The target was a DUF6968 domain-containing protein.

Target sequence: MGTPIVSRDCQVQAPEGPAFFTRVGVQQPVQKDGKWWECKLSLPGILEDDRVAFGVDEWDALQAGMQLVWIELDHKAKTGWQFSWWNGETTDVDQLLPQWGRELRPC

Starting minibinder: SDPRVRFYLKLLLELLKEYGIPEELARELVNALIEKGASVRKVRHVFHFFQVLAGEKVSKKEMKRHVREAIRIVRAQ

This is the structural model for those sequences.
């Protein structure tokens, strides 16, 4: 079951589509083949296939997953998707998911 | 060195090779990141950026352009 362990409610709207409510987040990291860890995303209505982040351990995979959510949503924003808080207030991906994808800013 | 950096660099190389990017070009990006001492955050971000493009199924030609641009950006830092 693709239930997220960390999530955020929001409203999203694809270009030329209706706005809808969703809940974006990450699922429990799991170890694969006793080697690396995988963290599936949960992006209902935004991406039909779960993307997977990778890490050397559970901690790393979780952080990578949260970063990947930001990257996926940032890419969607660049193609015209719009994001709002659950109450309809317009926002952007950086406000919705602070400190996950933009850590390159202090670069 | 940080084992996470090596981990993500390996993933990056494998992703690009599986996508059909010539190994020489893919290694050029990996080497640029190594030469610049890129942090784990930078390398992970670069890997995830290309993972997103791969998921969007951009053409191999377009992926090559992105790889070349990434090399230029990394070397300019």
């Amino acid at each position: 079951m693709g239930t997220p362990i960390v999530s955020r409610d929001c409203q999203v709207q694809a270009p030329e589509g209706p706005a809808f409510f969703t809940r974006v987040g990450v699922q429990q990291p799991v170890q694969k083949d006793g080697k690396w860890w995988e963290c599936k995303l949960s992006l209902p209505g935004i991406l039909e296939d779960d993307r997977v982040a990778f890490g050397v351990d559970e901690w790393d995979a979780l952080q990578a997953g949260m970063q990947l959510v930001w990257i996926e949503l940032d890419h969607k924003a660049k193609t015209g998707w719009q994001f709002s808080w659950w109450n309809g207030e317009t926002t952007d991906v950086d406000q919705l998911l602070p400190q996950w994808g933009r850590e390159l800013r202090p670069c | 060195s940080d084992p996470r950096v090596r981990f993500y660099l390996k993933l990056l190389l494998e992703l690009l090779k599986e996508y059909g990017i010539p190994e020489e070009l893919a290694r050029e990006l990996v080497n640029a990141l190594i030469e610049k001492g890129a942090s784990v955050r930078k390398v992970r971000h670069v890997f995830h950026f290309f993972q997103v493009l791969a998921g969007e199924k951009v053409s191999k030609k377009e992926m090559k352009r992105h790889v070349r641009e990434a090399i230029r950006i990394v070397r300019a830092q």

Every structure and binding outcome described here was computed rather than measured.

## Mutant 1: K42L+H48Y

With K42L+H48Y, predicted binding to the target stayed level. Both mutations made the binder's helix 3 more hydrophobic, but neither the starting design nor the mutant could be placed reliably on the target, leaving no contacts to compare. The starting design was kept.

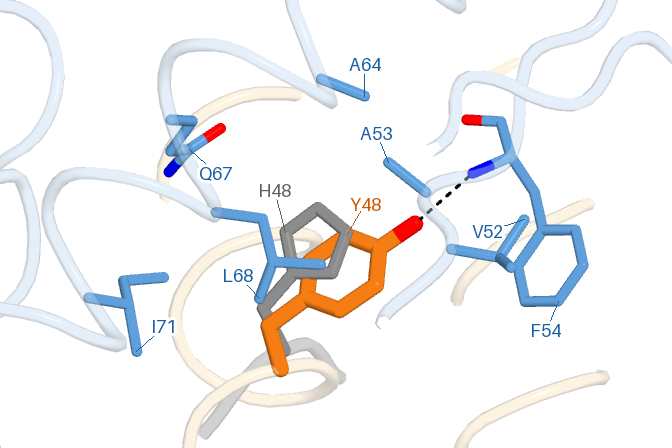
H48Y near target F54, Q67 and I71, with the old side chain in gray, the new one in orange and target residues in blue. In every panel, a dashed line is a polar contact in that particular model; a bond that most other predictions lack is treated as absent in the text.

## Mutant 2: Y8F+E56R

The Y8F+E56R mutant was a weaker predicted binder than the starting design and was dropped. It removed a hydroxyl from helix 1 and reversed a charge on helix 3. With no dependable pose, contacts could not explain the decline.

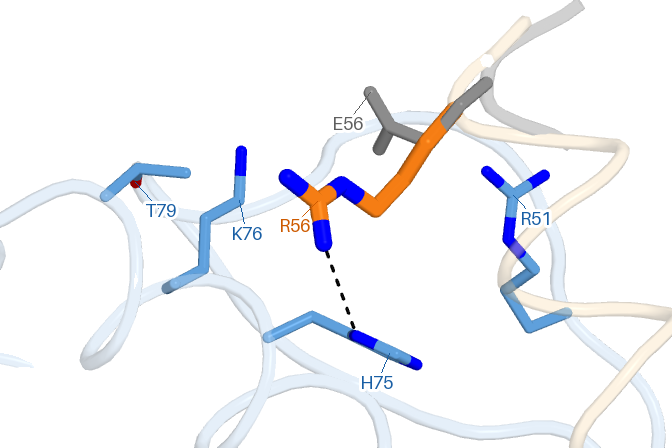
E56R near target R51, H75 and K76.

## Mutant 3: R41D+R44W+E56D

R41D+R44W+E56D was expected to bind less avidly than the starting design. Helix 3 traded two arginines for an acid and a bulky aromatic, and an existing acid was shortened. The binding mode remained uncertain, and nothing was carried forward.

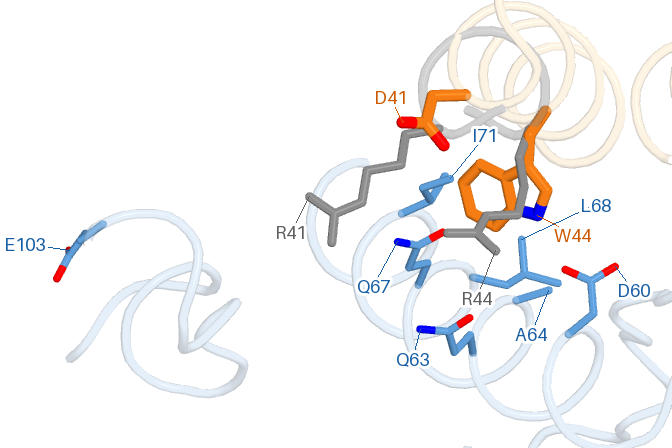
R44W and R41D near target D60, Q67 and E103.

## Mutant 4: H48Q+F49K

Given H48Q+F49K, predicted binding rose sharply, and a well-defined pose appeared. On helix 3, Q48 hydrogen-bonded to target Q67 and the backbone of A64 while resting against L68 and I71. Glutamine plausibly suited this helical patch by pairing a polar tip with a stem able to pack. Binder K49 lay near target K78, an unfavorable meeting of positive charges, though the two mutations' effects could not be separated. This became the best design so far.

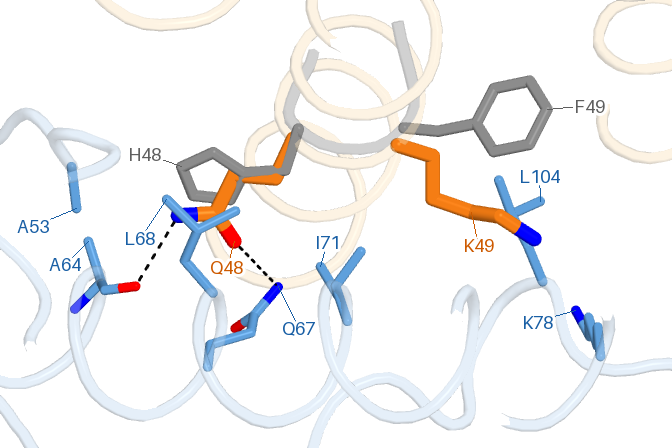
H48Q and F49K with target A64, Q67, L68, I71 and K78.

## Mutant 5: F7Y+R44K+K49Y

F7Y+R44K+K49Y was modelled as a much weaker binder than the best design so far and was discarded. On helix 1, Y7 met the same target residues as F7 (W36, F54, G55 and V56), possibly at a cost for bringing a hydroxyl into a nonpolar patch. On helix 3, K44 kept arginine's salt bridge to target D60 but lost its hydrogen bond to Q67. Binder Y49 escaped the repulsion from target K78 but only grazed C107, while binder E56 came near the like-charged target E72.

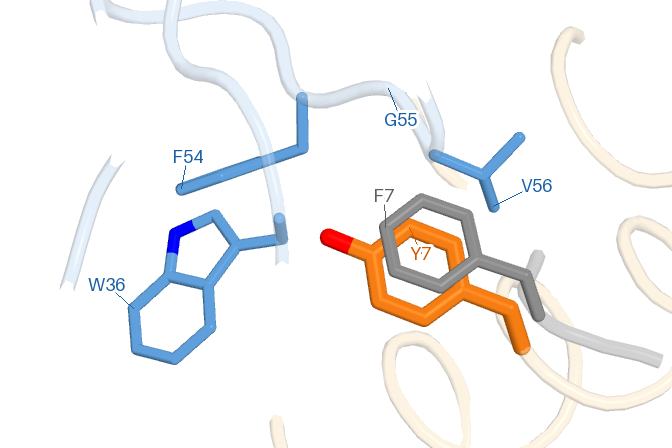
F7Y with target W36, F54, G55 and V56.

## Mutant 6: Y8F+K42R+R44Y

Y8F+K42R+R44Y was predicted to bind far less avidly than the best design so far, and the pose became unreliable. Binder Y8 had hydrogen-bonded to target D60 and the backbone of F54, which a phenylalanine side chain cannot do. Binder R44 had formed a salt bridge with that same aspartate, and K42 had contacted target E103. Stripping D60 of these polar partners was a plausible cause. The mutant was set aside.

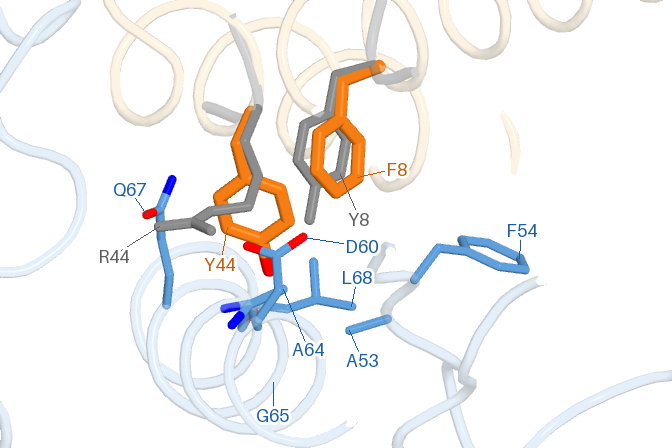
R44Y and Y8F laid onto the earlier design's pose, with target F54, D60, A64 and Q67.

## Mutant 7: R4Y+F7M+R44S

With R4Y+F7M+R44S, computed binding dropped steeply, and no trustworthy pose remained. On helix 1, R4 had lain against target V56 and D60, and F7 against the patch around target W36 and F54. Methionine lacks a flat ring for that patch, and serine cannot replace the salt bridge of binder R44, so several losses may have added up. None of the mutations was kept.

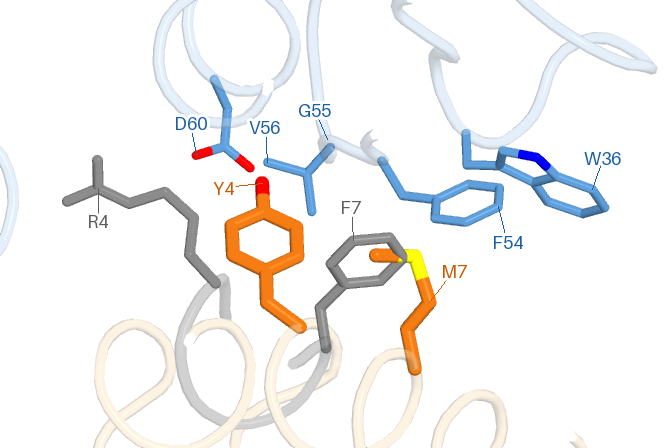
F7M and R4Y with target W36, F54, V56 and D60.

## Mutant 8: L11M+K42N

L11M+K42N was essentially no different in predicted binding from the best design so far, which stayed in place. On helix 1, M11 leaned on target F54 as leucine had, suggesting that either hydrophobic chain could serve. Binder N42 gave up lysine's contacts with target E103 and only brushed R105.

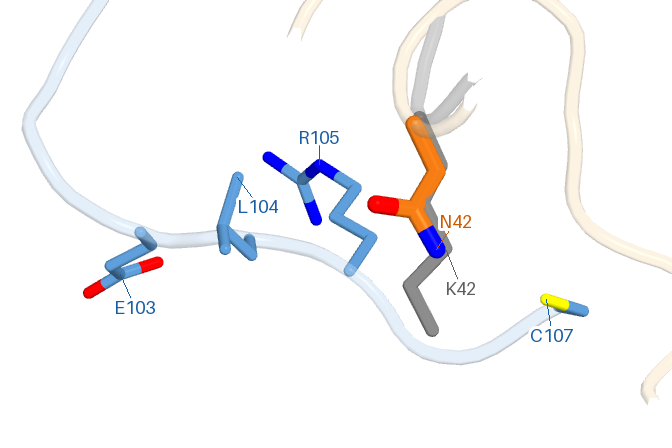
K42N with target E103, L104 and R105.

## Mutant 9: K42R+F50M

K42R+F50M was expected to bind more avidly than the best design so far, and both helix 3 mutations were carried forward. K42 had touched target E103 and hydrogen-bonded to it through the binder's backbone. R42 instead packed against target L104 and bonded to that residue's backbone, perhaps helped by arginine's reach. Binder position 50 had no consistent target contact before or after, although an indirect contribution remained possible.

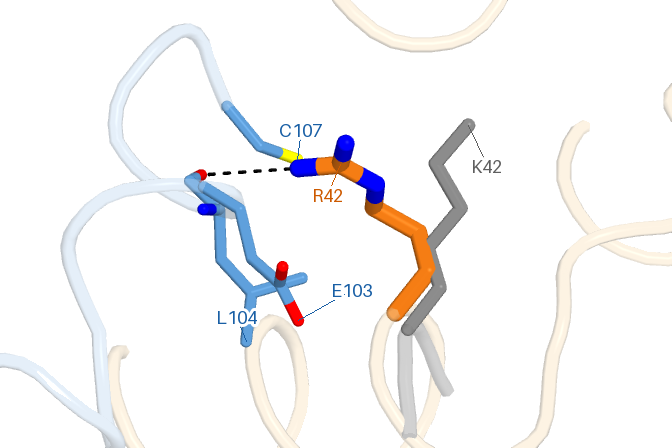
K42R with target E103, L104 and C107.

## Mutant 10: R4K+R42E+Q77W

Given R4K+R42E+Q77W, predicted binding held steady, and the mutant was not adopted. Binder E42 left target L104 for a salt bridge and a hydrogen bond with R105. At the binder's C terminus, W77 reached target R105 and P106, where glutamine had made no lasting contact. Losses may have offset these gains: binder K4 kept target V56 but not D60, and binder E56 lost its salt bridge to target R51.

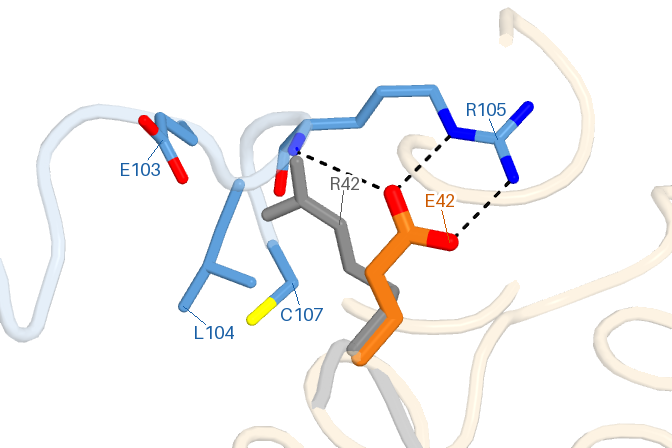
R42E with target E103, L104 and R105.

## Mutant 11: L9A+V40A+V52M

L9A+V40A+V52M was a stronger predicted binder than the best design so far and replaced it. On helix 3, M52 touched target I71, E72 and H75 as valine had, though its longer, flexible chain may have fitted them better. Binder positions 9 and 40 had no persistent target contact before or after. Elsewhere, binder R4 gained a salt bridge to target D60, and the backbone of binder G55 bonded to target R51. Against that, binder R44 stopped packing against target Q67, and binder E56 approached the acidic target E72. No single mutation could be credited.

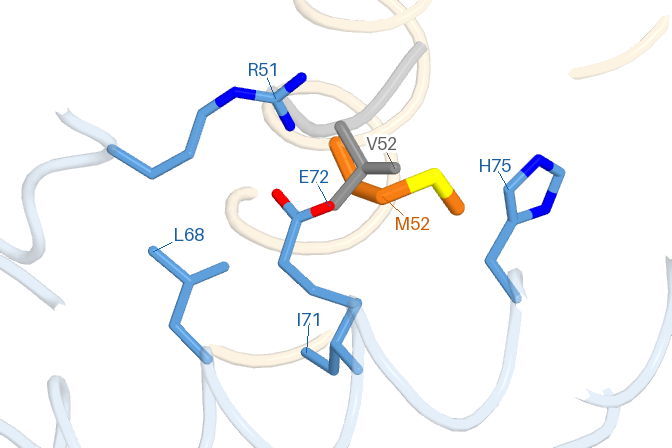
V52M with target I71, E72 and H75.

## Mutant 12: F7Y+R44E

F7Y+R44E was predicted to bind far less avidly than the best design so far, with no reliable pose, and was rejected. Glutamate replaced the arginine that had paired with target D60, probably turning attraction into repulsion. F7Y again added a hydroxyl to the ring that had faced target W36 and F54, but its share of the loss was unknown.

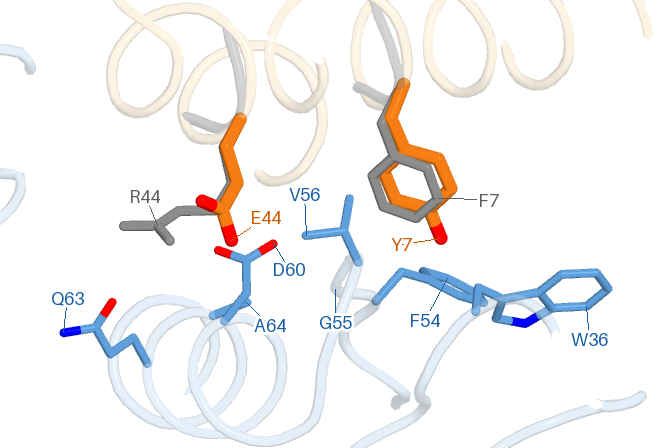
F7Y and R44E laid onto the earlier design's pose, with target W36, F54 and D60.

## Mutant 13: R42E+A70K

With R42E+A70K, modelled binding dropped, so neither was retained. Binder E42 lost arginine's packing against target L104 and this time found no partner in R105. On helix 4, K70 merely skimmed target P106. Binder K49 and I73 also let go of target C107, suggesting that a looser hold on the target's tail outweighed a regained hydrogen bond from binder Q48 to target Q67.

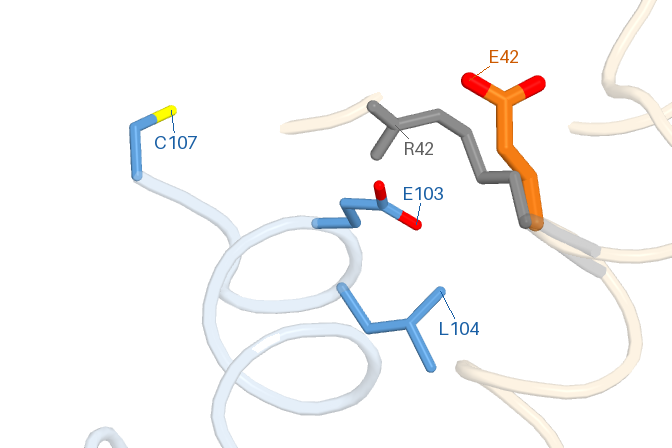
R42E with target E103, L104 and C107.

## Mutant 14: Y8V+Q48L+M52Y

Y8V+Q48L+M52Y was computed to be a much weaker binder than the best design so far and was dropped. The pose shifted. Binder V8 touched target G55 and V56 but lacked tyrosine's hydrogen bonds to F54 and D60. Binder L48 packed broadly along the target helix but could not bond to the backbone of A64. The bulkier Y52 reached the target's tail and hydrogen-bonded to D74, H75 and K78, while binder R4 switched from target D60 to D57. The new contacts apparently did not repay the loss of the old polar anchors.

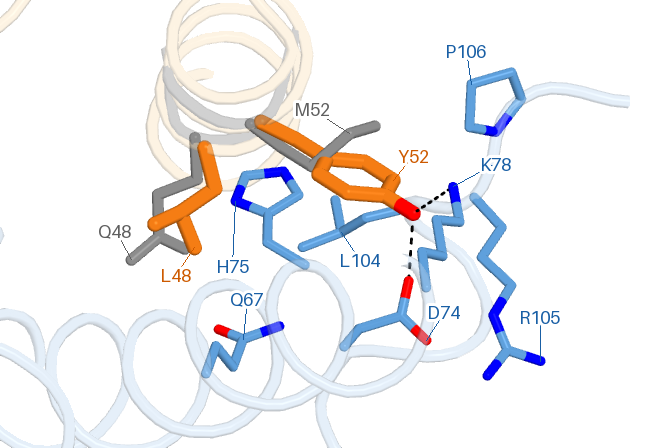
M52Y and Q48L with target Q67, D74, H75, K78 and L104, the old binder laid onto the new pose.

## Mutant 15: R4S+R41Q+F47V

R4S+R41Q+F47V was expected to bind far less avidly than the best design so far and was not kept. Binder S4 lost the salt bridge to target D60. On helix 3, Q41 lost both the salt bridge to target E103 and the hydrogen bond to the backbone of W100, and V47 fell short of target F54. Binder Q51 packed there instead, but other contacts with target L104 and C107 disappeared. Any of these losses could have contributed.

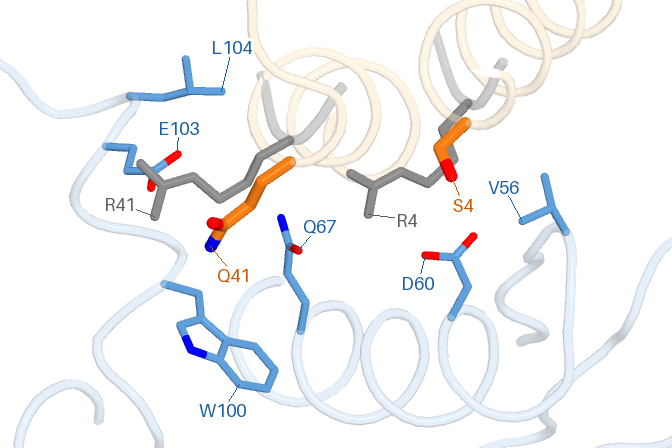
R41Q and R4S with target V56, D60, W100 and E103.

## Mutant 16: E24K+K49Y

Given E24K+K49Y, predicted binding stayed level, leaving the best design so far unchanged. Position 24, on helix 2, made no regular target contact with either charge. Binder Y49 still packed against target C107, shedding both lysine's hydrogen bond there and its repulsion with K78, perhaps an even trade. This tolerance suggested that mutant 5 had suffered mainly from F7Y, R44K or both.

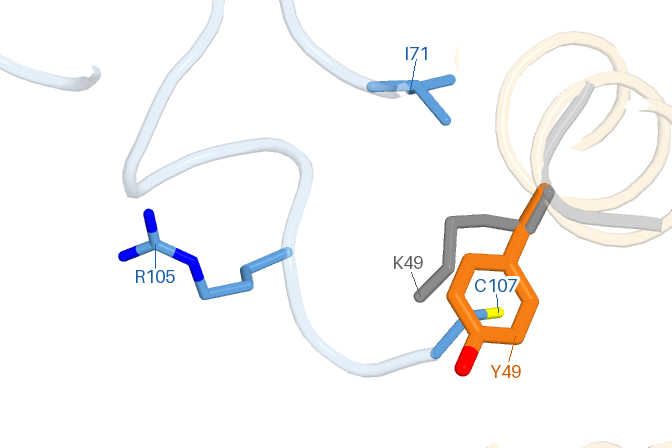
K49Y with target I71, R105 and C107.

## Final design

The best design overall was mutant 11, carrying L9A+V40A+K42R+H48Q+F49K+F50M+V52M. It had a confidently modelled interface and was predicted to bind far better than the start.

Final sequence: SDPRVRFYAKLLLELLKEYGIPEELARELVNALIEKGASARRVRHVFQKMQMLAGEKVSKKEMKRHVREAIRIVRAQ

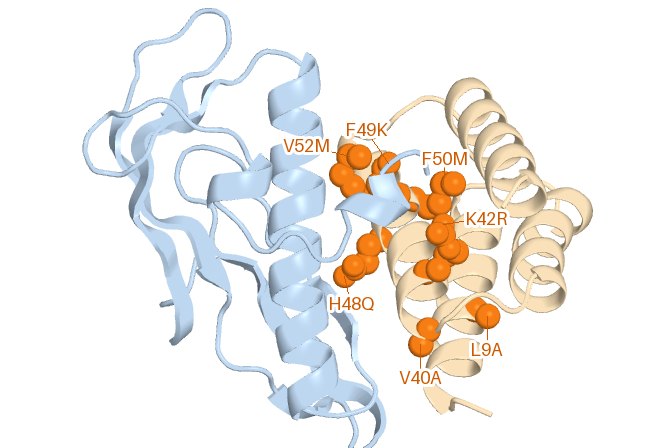
The final complex, with the target in pale blue, the binder in pale orange and side chains that differ from the start as orange spheres.

## What the predictions favored

The predictions favored arginines facing the target's acids, with binder R4 and R44 at D60 and binder R41 at E103. Lysine was tolerated at position 4, whereas every mutant that replaced R44 fared worse. The target strand around F54 was best met by the binder's aromatic F7, Y8 and F47, with leucine or methionine at 11 and with Y8 also hydrogen-bonding to target D60.

Against the target helix from A64 to H75, the preferred binder residues were a hydrogen-bonding glutamine at 48 and a flexible, hydrophobic methionine at 52. Binder R42, H45, V46, K49 and I73 held the target's tail from L104 to C107, and position 49 also accepted tyrosine.

Because mutations always came in groups, these preferences remained inferences. The predictions argued against placing an acid opposite target D60, altering the aromatics around target F54, loosening the grip on the tail, or trading anchoring hydrogen bonds for broader packing.